Fitting a nanobody to a cyanobacterial recombinase domain

How does a nanobody cover a surface that mixes aromatic rings, aliphatic side chains, charged groups and the polar backbone of a strand? Each calls for different chemistry, and all must be met in one pose. The target here is a resolvase/invertase-type recombinase catalytic domain-containing protein from Cyanophyceae. The structures are predictions, and every change in binding is computed from them rather than measured.

Target sequence: MFVPLRKAVEILGFHPNTLRKYADEGKIKSIKNEAGQRLYDVQSYINGATRTSLVCYCRVSSTKQRDDLDRQVNFMYSFYPEAEIIKDIGSGLNFKRKGLKTILDRLLQGDKLTLVVAHRDRLCRFGFELIQYMVERNGGQIMVLDQTVHSPESELTADLLSILHIFSCRMHGLRKYSKKIKEDKNLPHNGAEENH

Starting nanobody: EVQLVESGGRLVRTGGSLRLSCAASGFTFGIDSMGWFRQAPGKEREVVAAIRISDGRTWHADFVKGRFTISRDNAKNTVYLQMNSLKPEDTAVYYCAARLSLFYQAPGKAILYWGQGTQVTVSS

Computed backbone of the complex, before any changes:
Amino acid sequence: MFVPLRKAVEILGFHPNTLRKYADEGKIKSIKNEAGQRLYDVQSYINGATRTSLVCYCRVSSTKQRDDLDRQVNFMYSFYPEAEIIKDIGSGLNFKRKGLKTILDRLLQGDKLTLVVAHRDRLCRFGFELIQYMVERNGGQIMVLDQTVHSPESELTADLLSILHIFSCRMHGLRKYSKKIKEDKNLPHNGAEENH
Amino acid sequence: EVQLVESGGRLVRTGGSLRLSCAASGFTFGIDSMGWFRQAPGKEREVVAAIRISDGRTWHADFVKGRFTISRDNAKNTVYLQMNSLKPEDTAVYYCAARLSLFYQAPGKAILYWGQGTQVTVSS
């Protein structure tokens, strides 16, 4: 069904310039009527957007948060019964989570995913935009719901402490290395790479 | 862009019944699903029941199974929660929620819209 620009804006909720751009790019089929007006096939756009796999991802950092995980799962299932639900118990800093690895492997295989998370930090502590890029490169999207799930302060605190511990260990190592360089008369003091 | 107005919350006795209503207005064309959530003091908000607009398919949480029923008035953009055999544990603020279609995803835009909530109190 082909409709004029005003009707297409009303149905899809896009700005008119966005609809014109999408028509020019072929994202929405369009034709011109006898009067020269562009008409938009809004159904073809809706059909294309619904062809991606719908995946809901749920995560908590520890088994102590099992009730929070269950609430996320119930929410996803109640509103997205057609979705595949993938869940993890593990830190947002850990990219080796089994469920997350499944998503990343599918993205690397070229799968088009609509990925739903309650909050950005359910997916990962850092690197959300990298995963978003991977999803969008395949033609999918990430949807962040966020209004119903609190980001646990205890998870953020634990993640921050983990980062500080790693950084402290690196600074200790750097002090040992720096001391060895100063004590070795045969080594340059400012690093070797610029001496090439 | 979507407004939700809940009504019907009040004080009832254990074993009593209530019916909550949620009327949607604004950009209702984009709504795919509606549902009810609740939040007791000191607890996290949790889903109670949901209904898919396209086919009327329903979902109910296990903790309300057989006691609560979600339904929809197709003509009025209104959903209901019939609550029977109420227990003191059901005391909470009840929120209506509406989910927008996947097409309306945008940075900084809500995909879920919430009502302001209606208080349900079940006395012993």
């Amino acid at each position: 069904m082909f409709v004029p620009l005003r009707k297409a804006v009303e149905i899809l909720g896009f700005h008119p310039n966005t609809l014109r751009k999408y028509a020019d790019e072929g994202k929405i089929k369009s034709i011109k009527n006898e009067a020269g007006q562009r008409l938009y096939d809004v159904q073809s756009y809706i059909n294309g957007a619904t062809r991606t796999s719908l995946v809901c991802y749920c995560r908590v950092s520890s088994t102590k948060q099992r009730d929070d995980l269950d609430r996320q799962v119930n929410f996803m299932y109640s509103f997205y019964p057609e979705a595949e639900i993938i869940k993890d118990i593990g830190s947002g800093l850990n990219f080796k989570r089994k469920g997350l690895k499944t998503i990343l492997d599918r993205l690397l295989q070229g799968d088009k995913l609509t990925l739903v998370v309650a909050h950005r930090d359910r997916l990962c502590r850092f690197g959300f935009e990298l995963i978003q890029y991977m999803v969008e490169r395949n033609g999918g999207q990430i949807m962040v719901l966020d209004q119903t799930v609190h980001s646990p302060e205890s998870e953020l605190t634990a993640d921050l402490l983990s980062i500080l511990h790693i950084f402290s260990c690196r600074m200790h190592g750097l002090r040992k290395y720096s001391k060895k360089i100063k004590e070795d008369k045969n080594l340059p003091h400012n690093g070797a790479e610029e001496n090439h | 862009e979507v407004q939700l107005v809940e009504s019907g919350g009040r004080l009832v006795r254990t074993g009593g019944s209530l019916r909550l209503s949620c009327a949607a207005s604004g950009f209702t064309f984009g709504i795919d699903s509606m549902g009810w959530f609740r939040q007791a003091p000191g607890k996290e908000r949790e889903v109670v029941a949901a209904i898919r607009i396209s086919d009327g398919r329903t979902w109910h949480a296990d903790f309300v199974k057989g006691r609560f029923t979600i339904s929809r008035d197709n003509a009025k953009n209104t959903v209901y929660l019939q609550m029977n055999s109420l227990k003191p544990e059901d005391t909470a603020v009840y929120y209506c929620a509406a989910r927008l279609s996947l097409f309306y995803q945008a940075p900084g835009k809500a995909i879920l819209y919430w009502g302001q909530g209606t208080q349900v109190t079940v006395s012993s």

Residues are numbered sequentially along each chain, without an antibody scheme. At the start, the binder's framework and CDR2 lie against the target helix spanning Arg71 to Phe79, while CDR3 reaches target residues including Leu12, Ile46 and Met143. Each round makes substitutions in the reference, meaning the best binder so far, and is compared with it.

Round 1 puts lysine in place of Arg99 and leucine in place of Phe103, both in CDR3. The pair scores above the start and becomes the reference. Lysine stays against target Phe79 and Tyr80 but lacks arginine's hydrogen bond to the Phe79 backbone. Phenylalanine lies against target Tyr45, Ile46, Ala49 and Thr50, whereas leucine keeps Ala49. These thinner contacts do not explain the gain, and neither substitution can be credited alone.

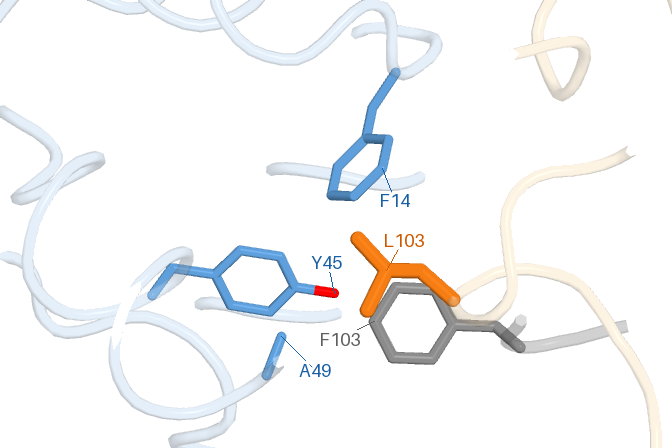
Leucine (orange) in place of Phe103 (gray), with target Phe14, Tyr45 and Ala49 (blue) and the old binder laid onto the new pose. Here and below, any dashes link polar atoms that lie close in one sampled model; the discussion ignores those that don't recur across predictions.

Round 2 tries leucine in place of Phe29 in CDR1. It scores level with the reference, which stays. The ring only grazes target Gly13 and leucine finds no lasting partner, so there appears to be little to lose here.

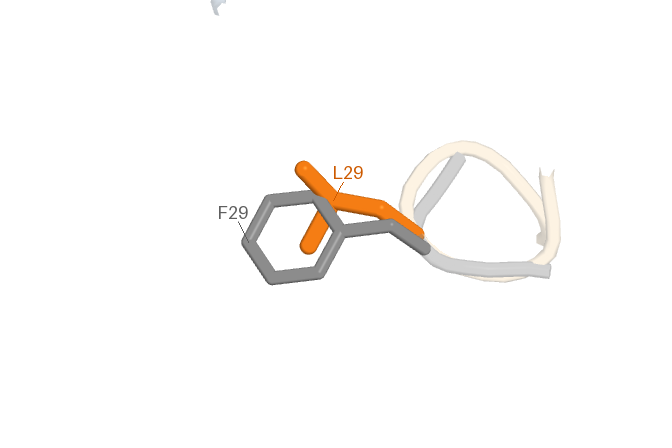
Leucine in place of Phe29, with no target residue near enough to draw.

In round 3, tryptophan in place of Ser33 in CDR1 is expected to hurt badly. Serine sits against target Phe79, and with tryptophan the binder cannot be placed reliably. The indole probably needs more room than this spot offers.

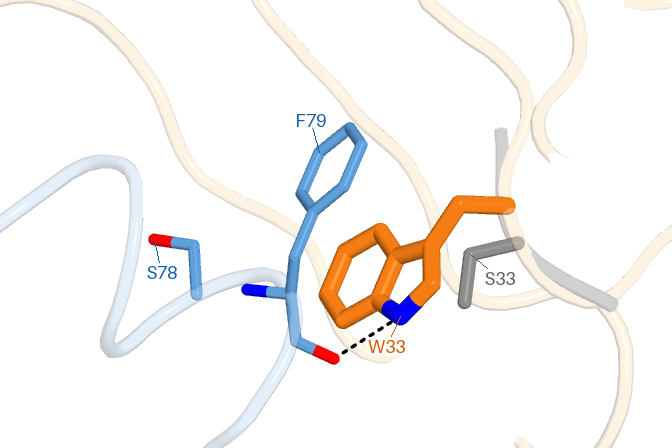
Tryptophan in place of Ser33, beside target Ser78 and Phe79.

Round 4 puts leucine in place of Ala50 in CDR2 and scores far below the reference. Alanine's methyl group rests on target Ser78 and Phe79, while the leucine variant has no dependable predicted complex. A longer side chain may hold the binder away from the helix.

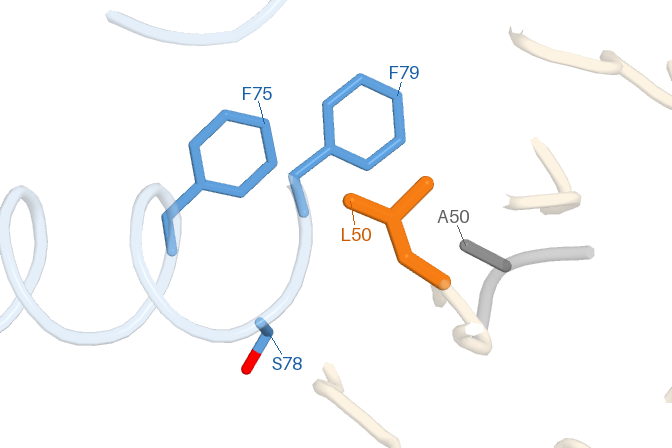
Leucine in place of Ala50, with target Phe75, Ser78 and Phe79.

Round 5 tries valine in place of Ser33. This is expected to help, and it is carried forward. Valine touches target Phe79 as serine does, while binder Val47 gains contact with that ring and binder Trp59 with target Tyr77. A compact hydrocarbon plausibly suits an aromatic neighbor better than a hydroxyl does, without the bulk of tryptophan.

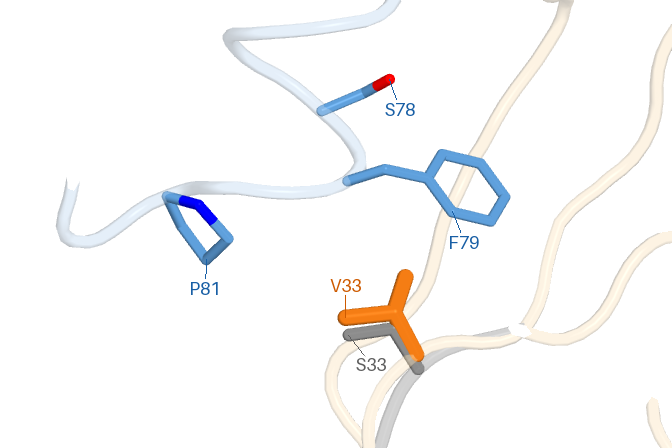
Valine in place of Ser33, with target Ser78, Phe79 and Pro81.

Round 6 combines arginine in place of Lys99 with valine in place of Ala110, both in CDR3. The variant scores far below the reference, and its placement is uncertain. In the reference, lysine meets target Phe79 and Tyr80, while alanine lies against target Met143 and Leu145 and forms backbone hydrogen bonds with target Val144 and Asp146. Since the starting design accommodates arginine, crowding of this strand by valine is the likelier cause, though it is not tested alone.

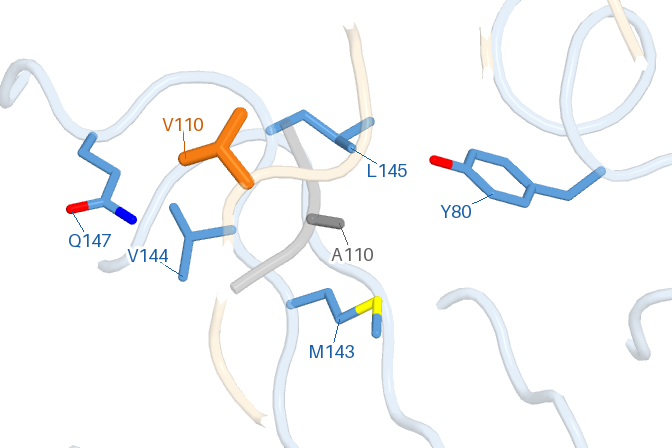
Valine in place of Ala110, with target Tyr80, Met143, Val144 and Leu145.

With proline in place of Ala106 in CDR3, round 7 scores above the reference and replaces it. Alanine brushes target Phe14, Tyr22 and Met143, and proline only Met143, but neighboring binder Gln105 now settles against that methionine. Because proline restricts backbone rotation, the benefit may come from shaping the loop.

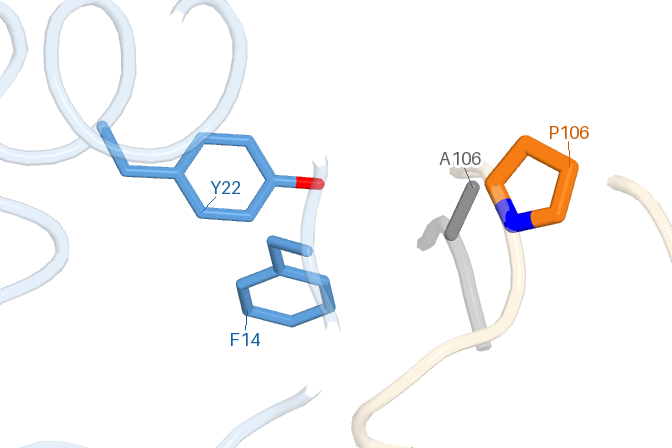
Proline in place of Ala106, near target Phe14 and Tyr22.

Round 8 puts methionine in place of Ala97 at the base of CDR3, which is expected to hurt greatly. Alanine touches target Phe79, and the methionine variant yields no trustworthy arrangement. As at binder positions 33 and 50, space beside this ring seems limited.

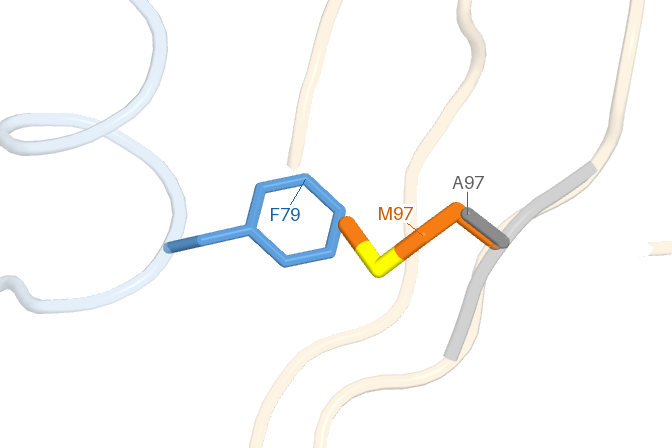
Methionine in place of Ala97, laid onto the earlier pose beside target Phe79.

In round 9, arginine in place of Leu103 is expected to make little difference, and leucine stays. In the current reference, leucine contacts target Ile46 and Ala49, and its backbone hydrogen-bonds to target Tyr45. Arginine holds none of these steadily, which suggests that this patch contributes little.

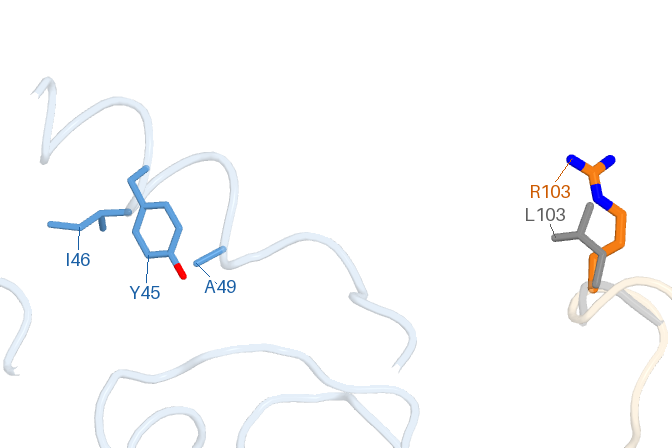
Arginine in place of Leu103, with target Tyr45, Ile46 and Ala49.

Round 10 brings isoleucine in place of Tyr104 and phenylalanine in place of Leu112, both in CDR3. Together they score far below the reference. Tyrosine rests on target Leu12, which isoleucine only skims, along with target Ile46. Phenylalanine keeps leucine's partners, target Phe75 and Phe79, and adds target Tyr80 and Leu145. However, binder Ala97 leaves target Phe79, and binder Ala110 loses its backbone bond to target Val144. The larger ring may displace its neighbors, but either substitution could be responsible.

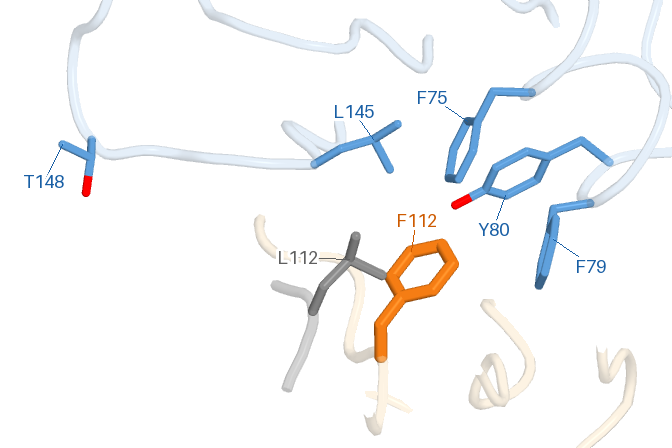
Phenylalanine in place of Leu112, among target Phe75, Phe79, Tyr80 and Leu145.

Round 11 uses leucine in place of both Phe27 in CDR1 and Pro106 in CDR3, and is expected to hurt. Phenylalanine's contact with target Gly13 goes, as does proline's light touch on target Met143. The binder shifts, bringing its Ile111 against target Met143 and Leu145, while its Gln105 leaves that methionine and its Gly108 loses a backbone bond to target Val144. This fits a shaping role for proline, although the lost ring may matter too.

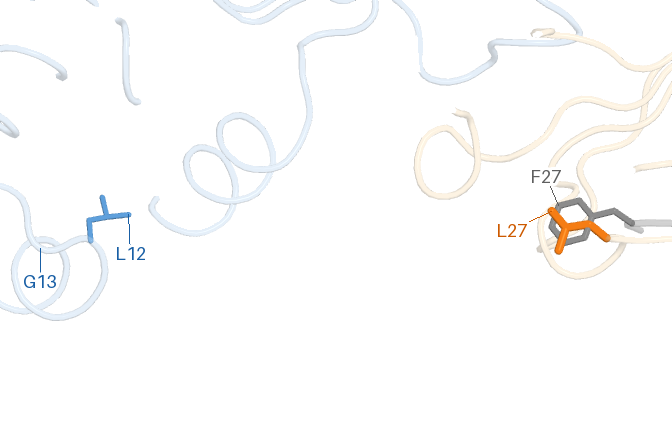
Leucine in place of Phe27, near target Leu12 and Gly13.

Round 12 pairs arginine in place of Leu103 with proline in place of Ala110. It scores far below the reference, with no reliable binding geometry. Arginine alone makes little difference despite giving up target Ile46 and Ala49, so suspicion falls on proline. Lacking an amide hydrogen and constraining the chain, it could disrupt the backbone pairing that alanine makes with target Val144.

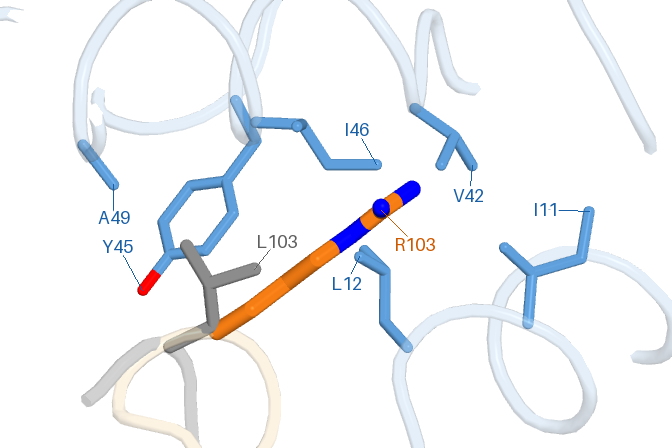
Arginine in place of Leu103, laid onto the earlier pose near target Leu12, Tyr45, Ile46 and Ala49.

In round 13, methionine in place of Trp59 in CDR2 and tryptophan in place of Leu112 are expected to hurt severely. The reference's Trp59 spreads across target Asn74, Tyr77 and Ser78, and its Leu112 fits against target Phe75 and Phe79. The variant cannot be positioned with confidence. Losing a broad flat surface, adding bulk beside the target's rings, or both could account for this.

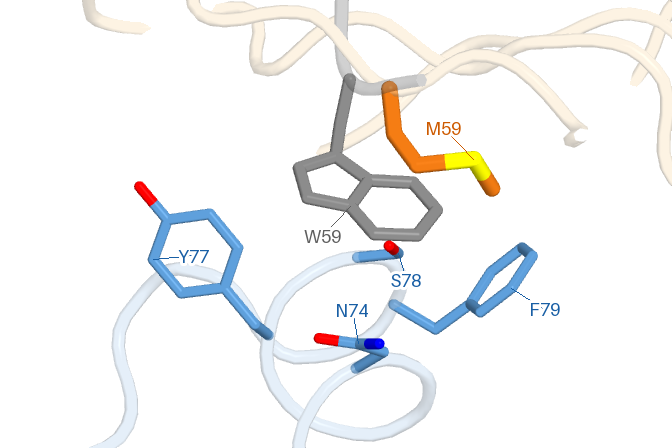
Methionine in place of Trp59, with target Asn74, Tyr77, Ser78 and Phe79.

Round 14 tries valine in place of Pro106 and scores far below the reference. No convincing complex emerges, and proline's faint contact with target Met143 hardly explains so large a drop. Since alanine is accommodated here, valine's branching close to the backbone may disfavor the loop's bound shape.

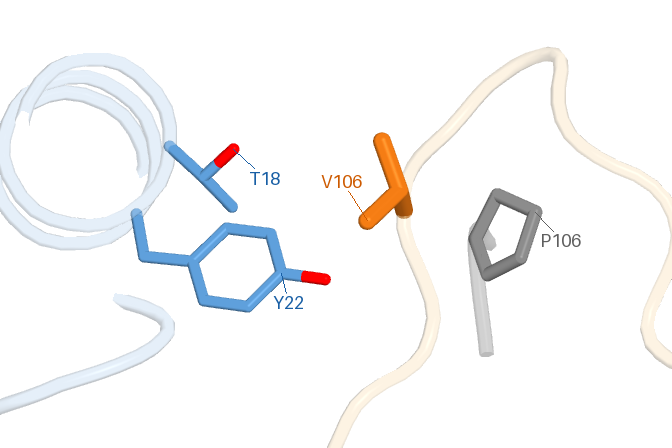
Valine in place of Pro106, near target Thr18 and Tyr22.

Round 15 puts phenylalanine in place of Gly108 in CDR3. The substitution is expected to hurt a great deal. Glycine's backbone hydrogen-bonds to target Gln141 and Val144, whereas phenylalanine lies against target Met143 and Leu145. The binder moves, and the salt bridge from its Arg52 to target Glu82 breaks. The new hydrophobic contact apparently cannot repay the lost polar bonds.

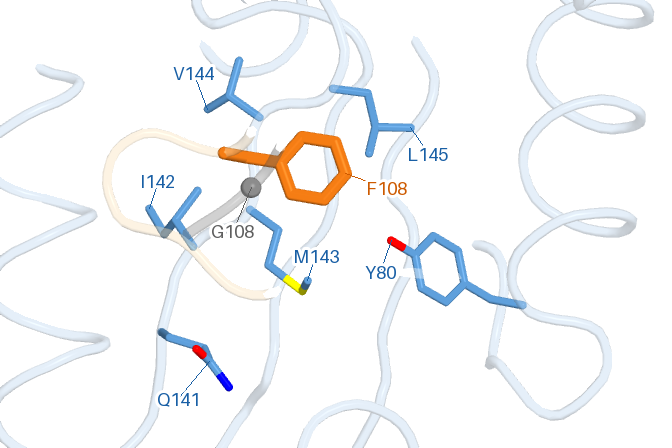
Phenylalanine in place of Gly108, with target Tyr80 and Gln141 through Leu145.

With leucine in place of Lys99 and valine in place of Leu103, round 16 scores far below the reference. Leucine still meets target Phe79 and Tyr80, and valine keeps target Ile46 but loses Ala49 and the bond to Tyr45. Elsewhere, binder Glu46 parts from target Arg71, and binder Val47 and Ala50 from target Phe79. Since position 103 tolerates arginine, replacing the flexible, charged lysine may be the greater cost, but the pair leaves this unresolved.

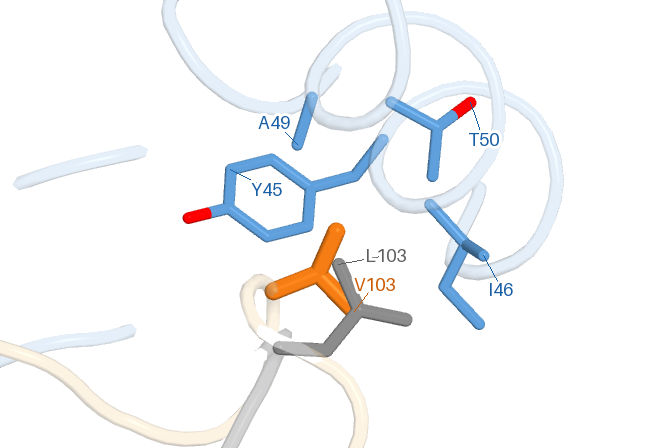
Valine in place of Leu103, with target Tyr45, Ile46, Ala49 and Thr50.

In round 17, glycine in place of Tyr104 is expected to hurt heavily. The contact with target Leu12 disappears and the pose changes, separating binder Glu46 from target Arg71 and binder Val47 from target Phe79. Tyrosine may anchor CDR3 and so help seat the framework, while glycine removes the ring and loosens the chain.

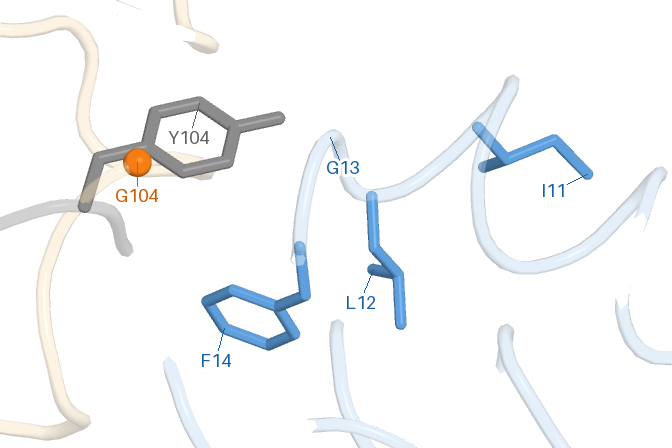
Glycine in place of Tyr104, beside target Ile11, Leu12, Gly13 and Phe14.

Round 18 combines histidine in place of Trp59 with tryptophan in place of Gly108. The pair scores below the reference and is not kept. Histidine retains target Tyr77 and hydrogen-bonds to target Ser78 but loses Asn74. The new tryptophan reaches target Tyr22, keeping the backbone bond to target Val144 while losing the one to Gln141. That surviving bond may explain a milder loss than with phenylalanine at 108, though the two substitutions cannot be separated.

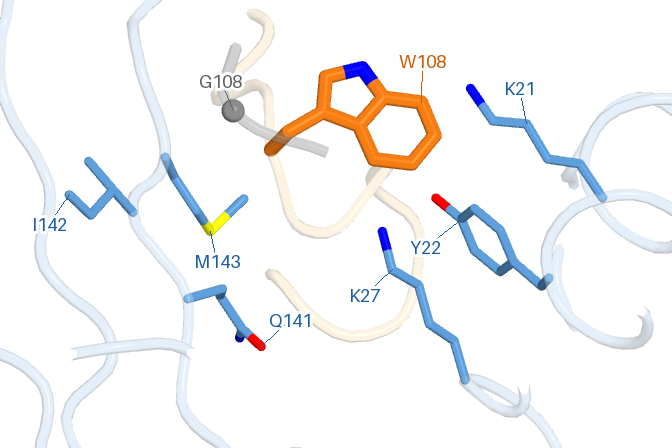
Tryptophan in place of Gly108, with target Tyr22, Gln141, Ile142 and Met143.

The best design overall is the reference set in round 7, which scores far above the start. It has valine in place of Ser33, lysine in place of Arg99, leucine in place of Phe103 and proline in place of Ala106. Its interface is predicted with moderate confidence.

Final nanobody: EVQLVESGGRLVRTGGSLRLSCAASGFTFGIDVMGWFRQAPGKEREVVAAIRISDGRTWHADFVKGRFTISRDNAKNTVYLQMNSLKPEDTAVYYCAAKLSLLYQPPGKAILYWGQGTQVTVSS

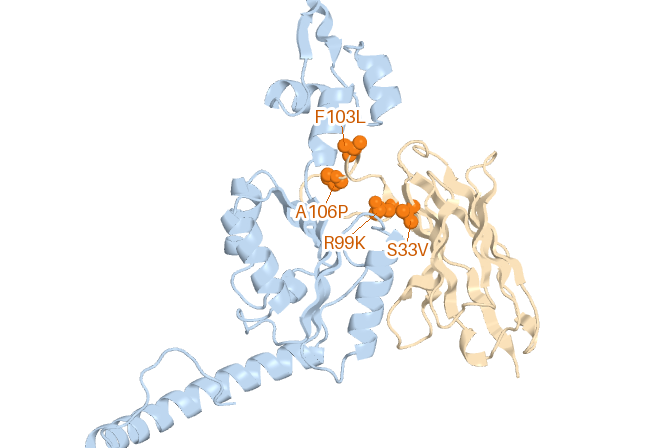
The final complex, with the target pale blue, the binder pale orange and the side chains that differ from the start as orange spheres.

The predictions favor a binder that surrounds target Phe79 with closely fitted side chains. That means compact valine at binder position 33 and alanine at 50 and 97, alongside binder Phe37, Val47, Lys99 and Leu112. Nearby, binder Trp59 covers the helix and binder Arg52 pairs with target Glu82. The preferences for tryptophan at 59, lysine at 99 and leucine at 112 are less certain, because they rest on paired substitutions.

In CDR3, the predictions favor glycine at 108 and alanine at 110 for backbone pairing with target Val144, proline at 106, probably for loop shape, and tyrosine at 104 against target Leu12. Binder positions 29 and 103 look more forgiving. The changes to avoid are those that crowd target Phe79, strip the ring from binder position 104, or trade backbone hydrogen bonds along the target strand for extra hydrophobic contact.